# Mutating a nanobody against a Chloroflexota transposase-like protein

Target, a transposase-like Mu C-terminal domain-containing protein from Chloroflexota: MLHQHLSRLYATIYSRGEIEVERFCVKQPSMLRGRIAGRLRFYDGSTLEFEEILELQKTRRITKVYYKYHYQHADGTLVFRYDNAPHHPEVPTFPDHLHIEDRVEAAEPPDLSDVLRKIDGLLYPTGQREGTPDKRGGEEDDA

Starting nanobody (VHH), 113 residues: EVQLVESGGGVVQPGGSLRLSCVASRITVSLTIMAWYRQTPGNQRDWLATITREGRLHYADSVKGRFTVSRDNAKNTVYLQMNSLRPEDTALYYCRDFNSGYWGQGTLVTVSS

The site combines acidic residues with an aromatic one, target Tyr43, around which binder Ile33, Thr50, Thr52, His58 and Phe98 gather. Binder Arg53 and Arg96 pair with target Glu18 and Glu20, and the framework adds contacts nearby. Numbering is sequential along each chain and follows no antibody scheme. All structures and outcomes here are computed, not measured.

## 1. p.Arg53Tyr/p.Phe98Tyr

Binder Arg53 (CDR2) forms a salt bridge with target Glu18, while Phe98 (CDR3) rests against target Ile19, Glu20, Phe42 and Tyr43. Making both tyrosine is expected to hurt badly, and the model cannot place the mutant reliably. The added hydroxyl at 98 may be hard to accommodate, though neither mutation is isolated.

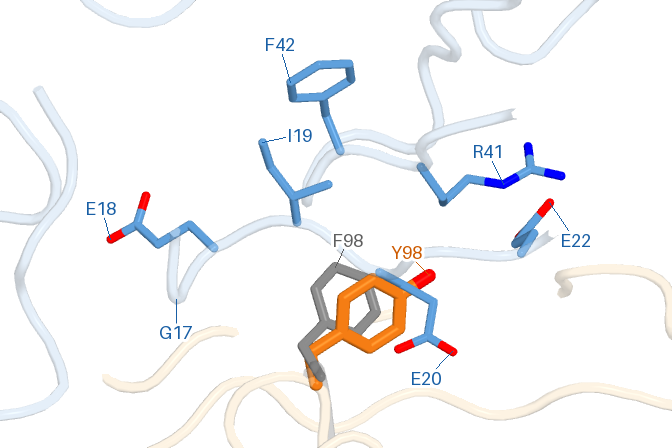
Binder p.Phe98Tyr is overlaid on the earlier pose, old side chain gray and new orange, with target residues including Ile19, Glu20 and Phe42 in blue. Dashes in these pictures mark polar contacts in a single prediction; the text follows the consensus of the predictions, so the two can differ.

## 2. p.Ile33Leu/p.Arg96Tyr

Binder Ile33 (CDR1) touches target Glu18 and Tyr43, and Arg96 (CDR3) pairs with target Glu20. This mutant is far less likely to bind, by the model, and its position is uncertain. Tyrosine cannot replace the positive charge facing Glu20, a plausible cost.

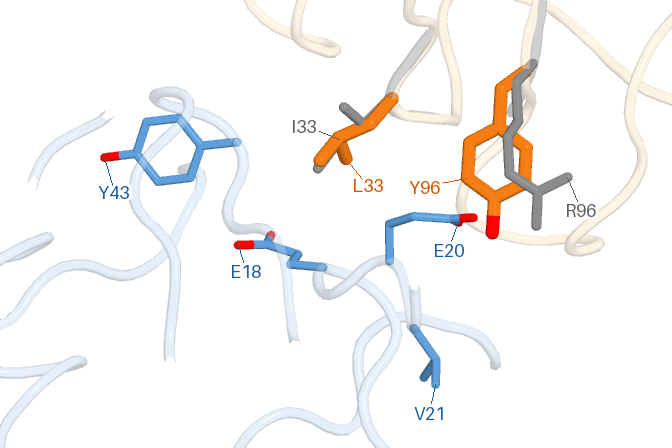
Binder p.Ile33Leu/p.Arg96Tyr is overlaid on the earlier pose near target Glu18, Glu20 and Tyr43.

## 3. p.Arg53Lys/p.Arg96Tyr

These binder arginines form the salt bridges to target Glu18 and Glu20. Replacing them is expected to hurt greatly, with no dependable arrangement emerging. Lysine keeps the charge at 53, so suspicion falls on the recurring Tyr96, without proof.

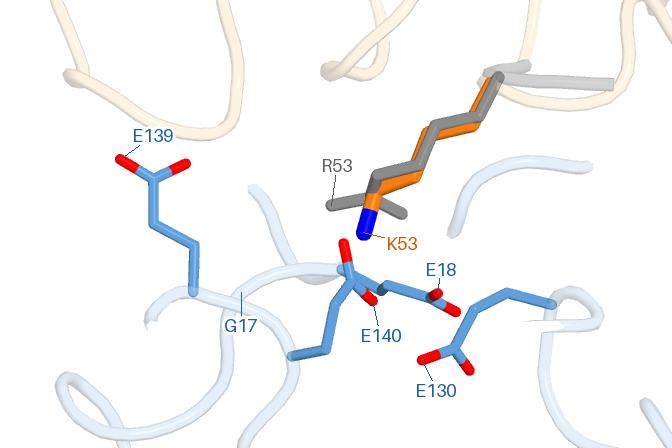
Binder p.Arg53Lys is laid onto the earlier pose with target Glu18 and Glu130.

## 4. p.Ile33Ser/p.Thr50Asn

Binder Ile33 and Thr50 (CDR2) both lean on target Tyr43, and Thr50 also hydrogen-bonds to its backbone. By the model, binding becomes much less likely. The new contacts are unresolved, but these more polar side chains may remove useful cover from the ring.

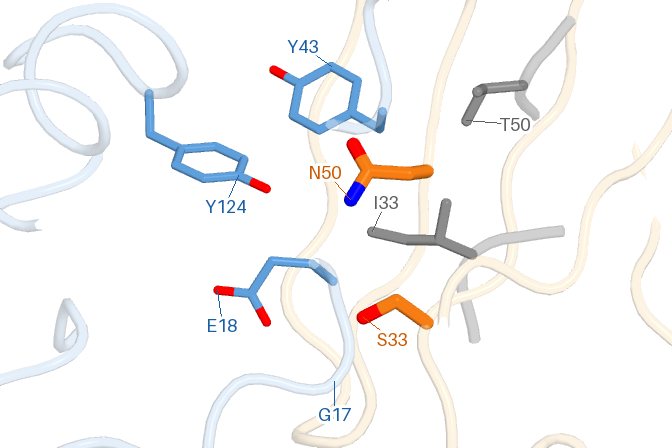
Binder p.Ile33Ser/p.Thr50Asn appears with target Glu18, Tyr43 and Tyr124.

## 5. p.Leu31Tyr/p.Ile33Leu

In CDR1, Leu31 has no lasting target contact, whereas Ile33 meets target Glu18 and Tyr43. The pair is expected to hurt severely and leaves the docking uncertain. Leucine's different branching may fit poorly at 33, or the tyrosine may disturb the loop.

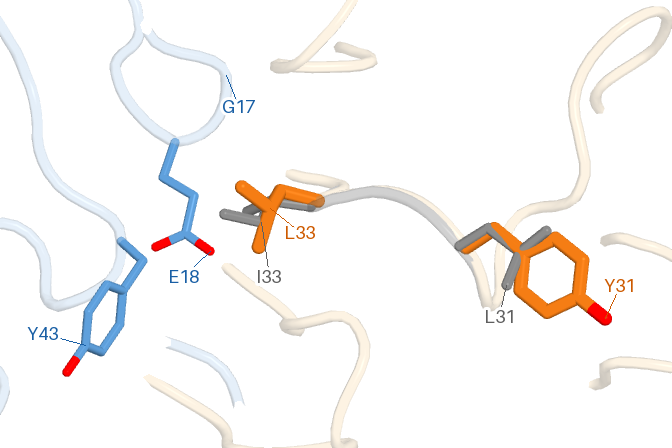
Binder p.Leu31Tyr/p.Ile33Leu is superimposed on the earlier pose with target Gly17, Glu18 and Tyr43.

## 6. p.Ile33Phe/p.Phe98Tyr

Binder Ile33 and Phe98 both border target Tyr43, and both grow larger here. The model finds the mutant far less likely to bind and offers no trustworthy placement. Crowding around Tyr43 is one possible cause.

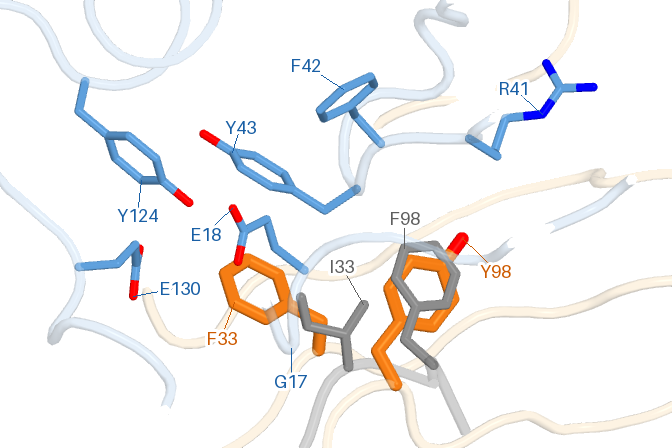
Binder p.Ile33Phe/p.Phe98Tyr is shown with target Glu18, Arg41, Phe42 and Tyr43.

## 7. p.Ile33Val/p.Thr50Ile

Binder Ile33 touches target Glu18 and Tyr43, while Thr50 hydrogen-bonds to the latter's backbone. These mutations are expected to hurt substantially, and no reliable complex results. Both keep β-branching, but valine's shorter reach or the lost hydroxyl at 50 could matter.

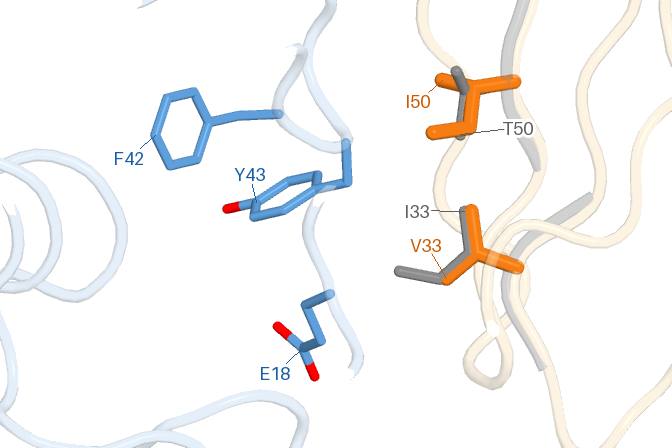
Binder p.Ile33Val/p.Thr50Ile is overlaid on the earlier pose beside target Glu18, Phe42 and Tyr43.

## 8. p.His58Met/p.Asn99Ser

Binder His58 (CDR2) lies against target Tyr43 and Asp44, and Asn99 (CDR3) grazes target Gly17. Binding is much less likely, by the model, with the geometry unsettled. A flat ring at 58 may suit this surface better than flexible methionine. The starting nanobody remains the best design so far.

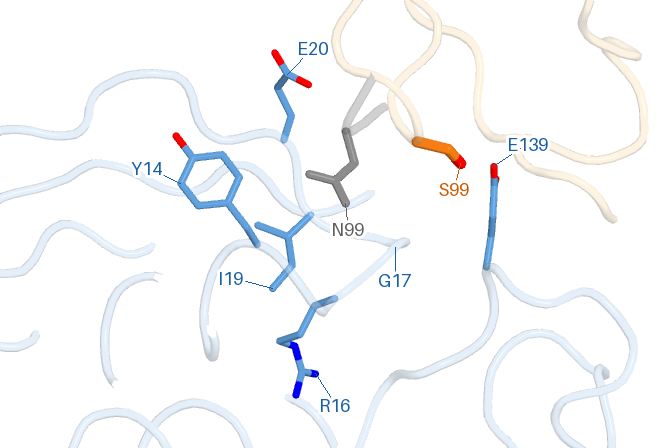
Binder p.Asn99Ser is laid onto the earlier pose near target Gly17, Ile19 and Glu20.

## 9. p.Thr52Val/p.Asn99Gly

Binder Thr52 (CDR2) contacts target Tyr43, while Asn99 only brushes target Gly17. The pair is expected to help, and this mutant becomes the best design so far. Val52 keeps the Tyr43 contact, and the Gly99 backbone hydrogen-bonds to target Glu20. Glycine's flexibility may permit that bond, and valine may give the ring a more hydrophobic neighbour; their contributions cannot be separated.

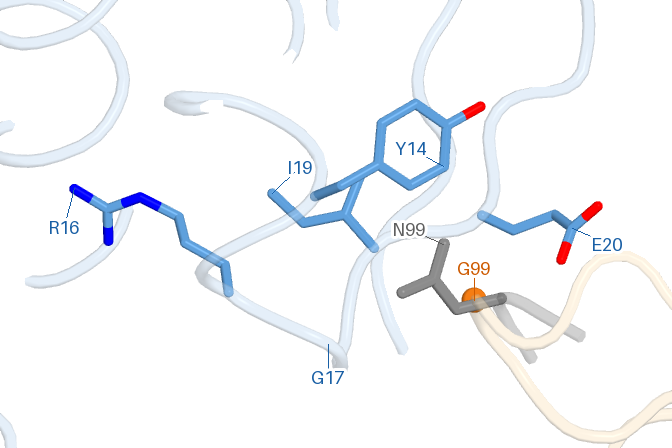
Binder p.Asn99Gly appears with target Gly17, Ile19 and Glu20.

## 10. p.Arg53His/p.Gly99Arg

Binder Arg53 pairs with target Glu18, and Gly99 bonds through its backbone to target Glu20. Against the best design so far, this mutant is far less likely to bind, by the model, which cannot settle its position. Despite its complementary charge, arginine at 99 may disfavor the backbone shape that glycine allows.

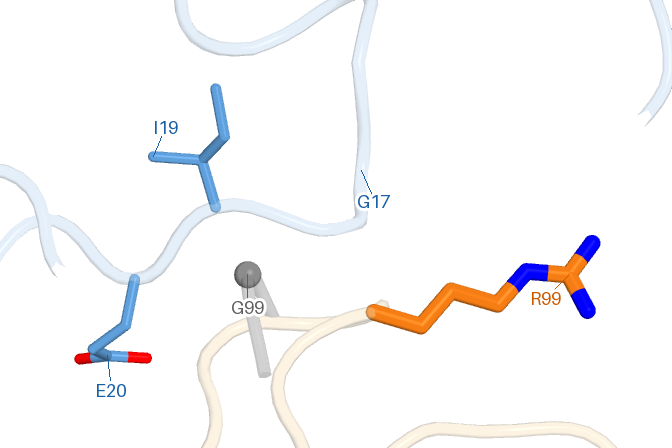
Binder p.Gly99Arg is superimposed on the earlier pose near target Gly17, Ile19 and Glu20.

## 11. p.Arg53Ala/p.Glu54Arg

In CDR2, Arg53 bridges to target Glu18, while Glu54 now has no consistent partner. Moving the positive charge along by one position is expected to hurt badly, and no clear docking emerges. In this background, Arg54 may fail to make up for the lost salt bridge.

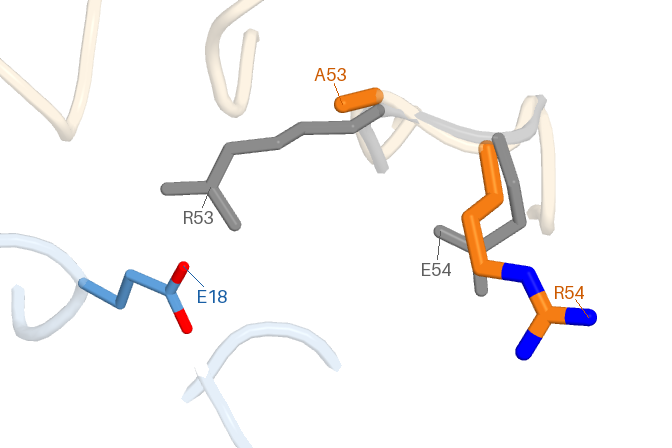
Binder p.Arg53Ala/p.Glu54Arg is overlaid on the earlier pose with target Glu18.

## 12. p.Glu54Arg/p.Ser100Lys

Neither binder Glu54 nor Ser100 (CDR3) keeps a stable hold on the target. The mutant is more likely to bind, by the model, and both mutations carry forward. Arg54 and Lys100 make only glancing contact with target Asp142 and Glu20, respectively. The binder also shifts, bringing its Tyr37, Asp61 and Phe98 against target Glu20, Asp75 and Glu18, in that order. Added positive charge plausibly suits this acidic surface.

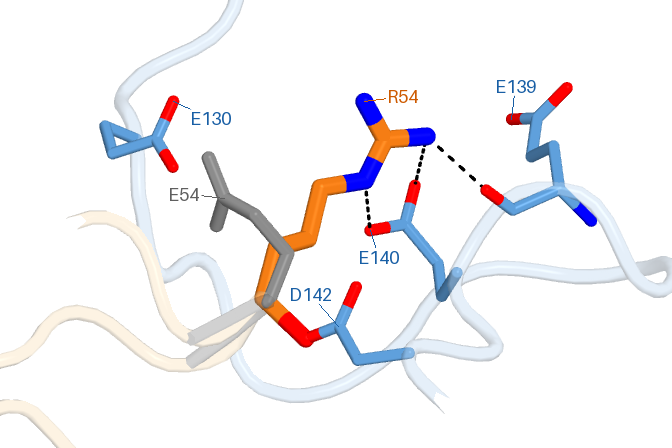
Binder p.Glu54Arg is shown with target Glu130, Glu139, Glu140 and Asp142, the old binder laid onto the new pose.

## 13. p.Arg54Tyr/p.Phe98Tyr

Binder Arg54 skims target Asp142, and Phe98 nestles among target Glu18 to Glu20 and Arg41 to Tyr43. The two tyrosines are expected to hurt greatly. The binder docks differently: Tyr54 meets target Gly17, while Tyr98 touches target Glu20, Arg41 and Tyr43 and hydrogen-bonds to the backbone of Tyr43 and Gly45. Satisfying that hydroxyl may cost the fit that phenylalanine has, although the lost charge at 54 could also contribute.

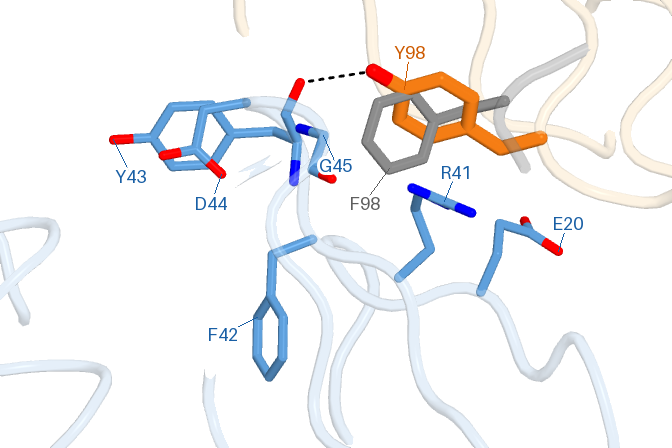
Binder p.Phe98Tyr is shown with target Glu20, Arg41, Tyr43 and Gly45, the old binder laid onto the new pose.

## 14. p.Arg53Ala/p.His58Phe

Binder Arg53 pairs with target Glu18 and also touches target Gly131, hydrogen-bonding to its backbone. Binder His58 rests on target Tyr43 and Asp44. These mutations are expected to help, giving a new best design so far.

Ala53 forms a backbone-to-backbone hydrogen bond with target Glu130 and lies against Gly131 and Thr132, while binder Phe58 retains the histidine's partners. A small residue may let the target's C-terminal stretch approach, and phenylalanine may complement Tyr43 better. Mutant 11 also carries Ala53 and Arg54, so their value seems to depend on Phe58, Lys100 or both.

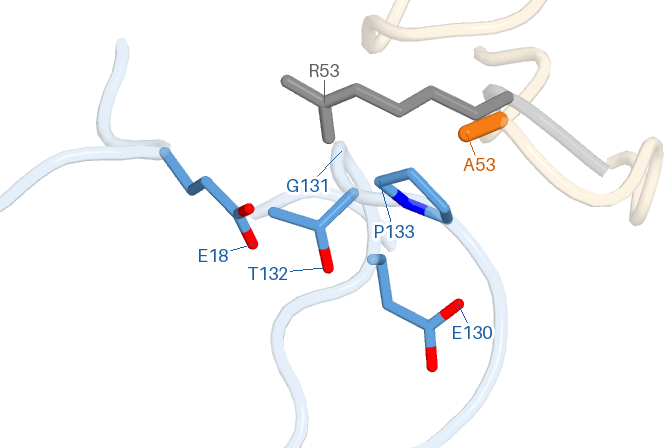
Binder p.Arg53Ala appears with target Glu18, Glu130, Gly131 and Thr132.

## 15. p.Ala53Glu/p.Phe58Gly

Binder Ala53 adjoins target Glu130 to Thr132, and Phe58 covers target Tyr43 and Asp44. By the model, this mutant is far less likely to bind and lacks a well-defined position. Glutamate may be repelled by Glu130, and glycine leaves no side chain to meet Tyr43.

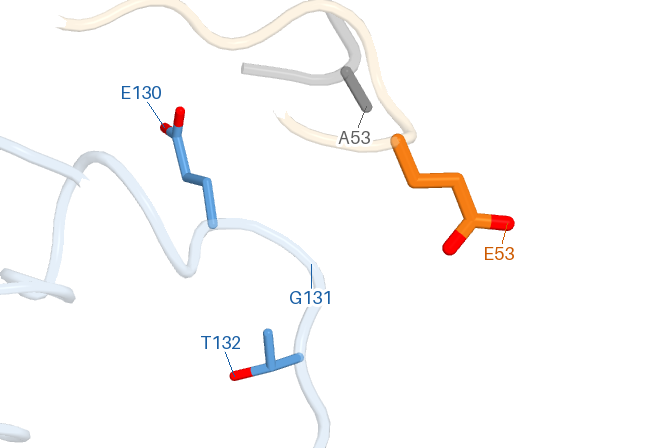
Binder p.Ala53Glu is shown with target Glu130, Gly131 and Thr132.

## 16. p.Thr32Ser/p.Phe58Leu

Binder Thr32 (CDR1) lightly contacts target Gly131, while Phe58 sits against target Tyr43 and Asp44. The pair is expected to hurt severely, leaving no contacts that can be trusted. Taken with methionine and glycine, leucine suggests that position 58 prefers a ring, though each comes with a second mutation.

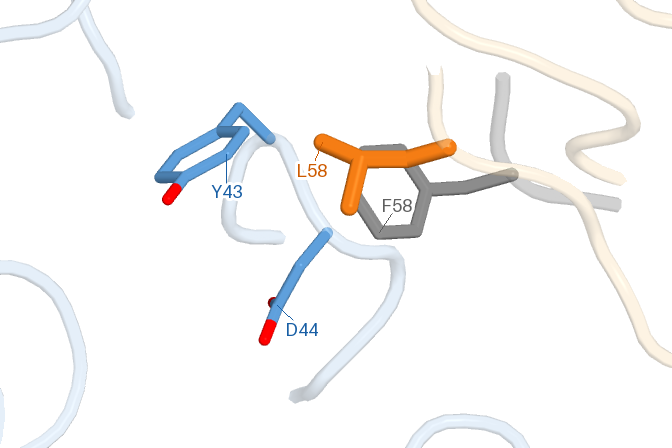
Binder p.Phe58Leu appears with target Tyr43 and Asp44.

## 17. p.Ile33Gln/p.Arg96Leu

Binder Ile33 now touches target Glu18, Tyr43, Glu130 and Gly131, and Arg96 keeps its salt bridge to target Glu20. Binding becomes much less likely, by the model, with no convincing placement. Making a central hydrophobic residue polar and removing a charge pair are both plausible causes.

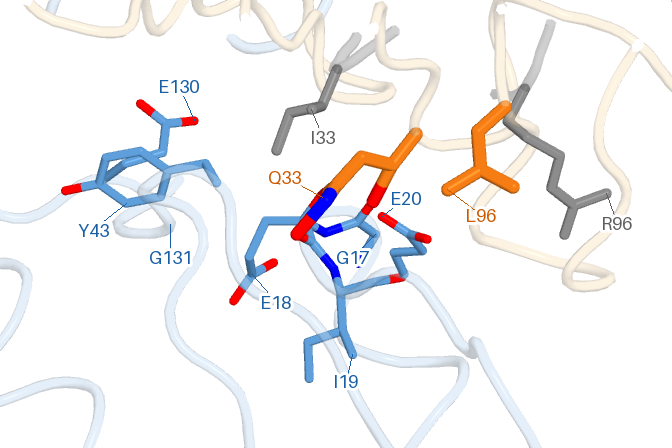
Binder p.Ile33Gln/p.Arg96Leu is shown with target Glu18, Glu20, Tyr43 and Glu130.

## The final design and what the target wants

The best design overall is mutant 14: EVQLVESGGGVVQPGGSLRLSCVASRITVSLTIMAWYRQTPGNQRDWLATIVARGRLFYADSVKGRFTVSRDNAKNTVYLQMNSLRPEDTALYYCRDFGKGYWGQGTLVTVSS

It carries p.Thr52Val/p.Arg53Ala/p.Glu54Arg/p.His58Phe/p.Asn99Gly/p.Ser100Lys. By the model, it is far more likely to bind than the start, and its interface is predicted with confidence.

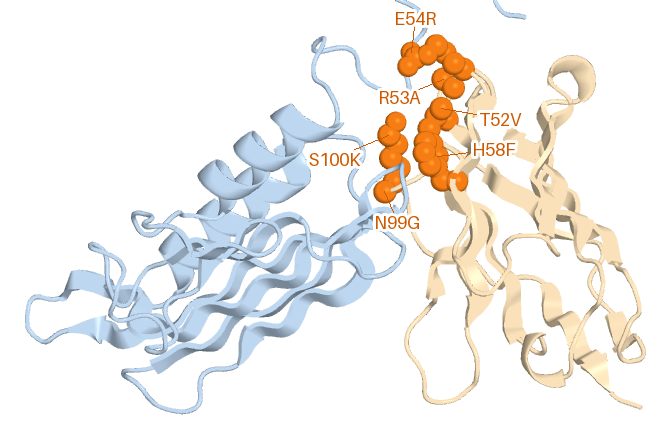
The final complex shows the target in pale blue and the binder in pale orange, with side chains that differ from the start as orange spheres.

The predictions favor a close-fitting, largely hydrophobic surround for target Tyr43: binder Ile33, Val52, Phe58 and Phe98, with Thr50 bonding to its backbone. They also favor engaging target Glu20 through binder Arg96 and the Gly99 backbone. Framework Tyr37 hydrogen-bonds to target Glu22, and framework Trp47 covers target Arg41, Asp44, Gly45 and Ala74, though neither is tested by mutation.

At the rim, the predictions favor positive charge at binder 54 and 100, with Arg54 ultimately forming salt bridges to target Glu130 and Asp134. Alongside these and Phe58, they favor a small residue at 53 against the target's C-terminal stretch.

They disfavor mutants that replace binder Ile33, Thr50 or Arg96, add a hydroxyl at 98, remove the ring at 58, or put glutamate at 53 or arginine at 99. Because every mutant changes two positions, these preferences are inferences from pairs.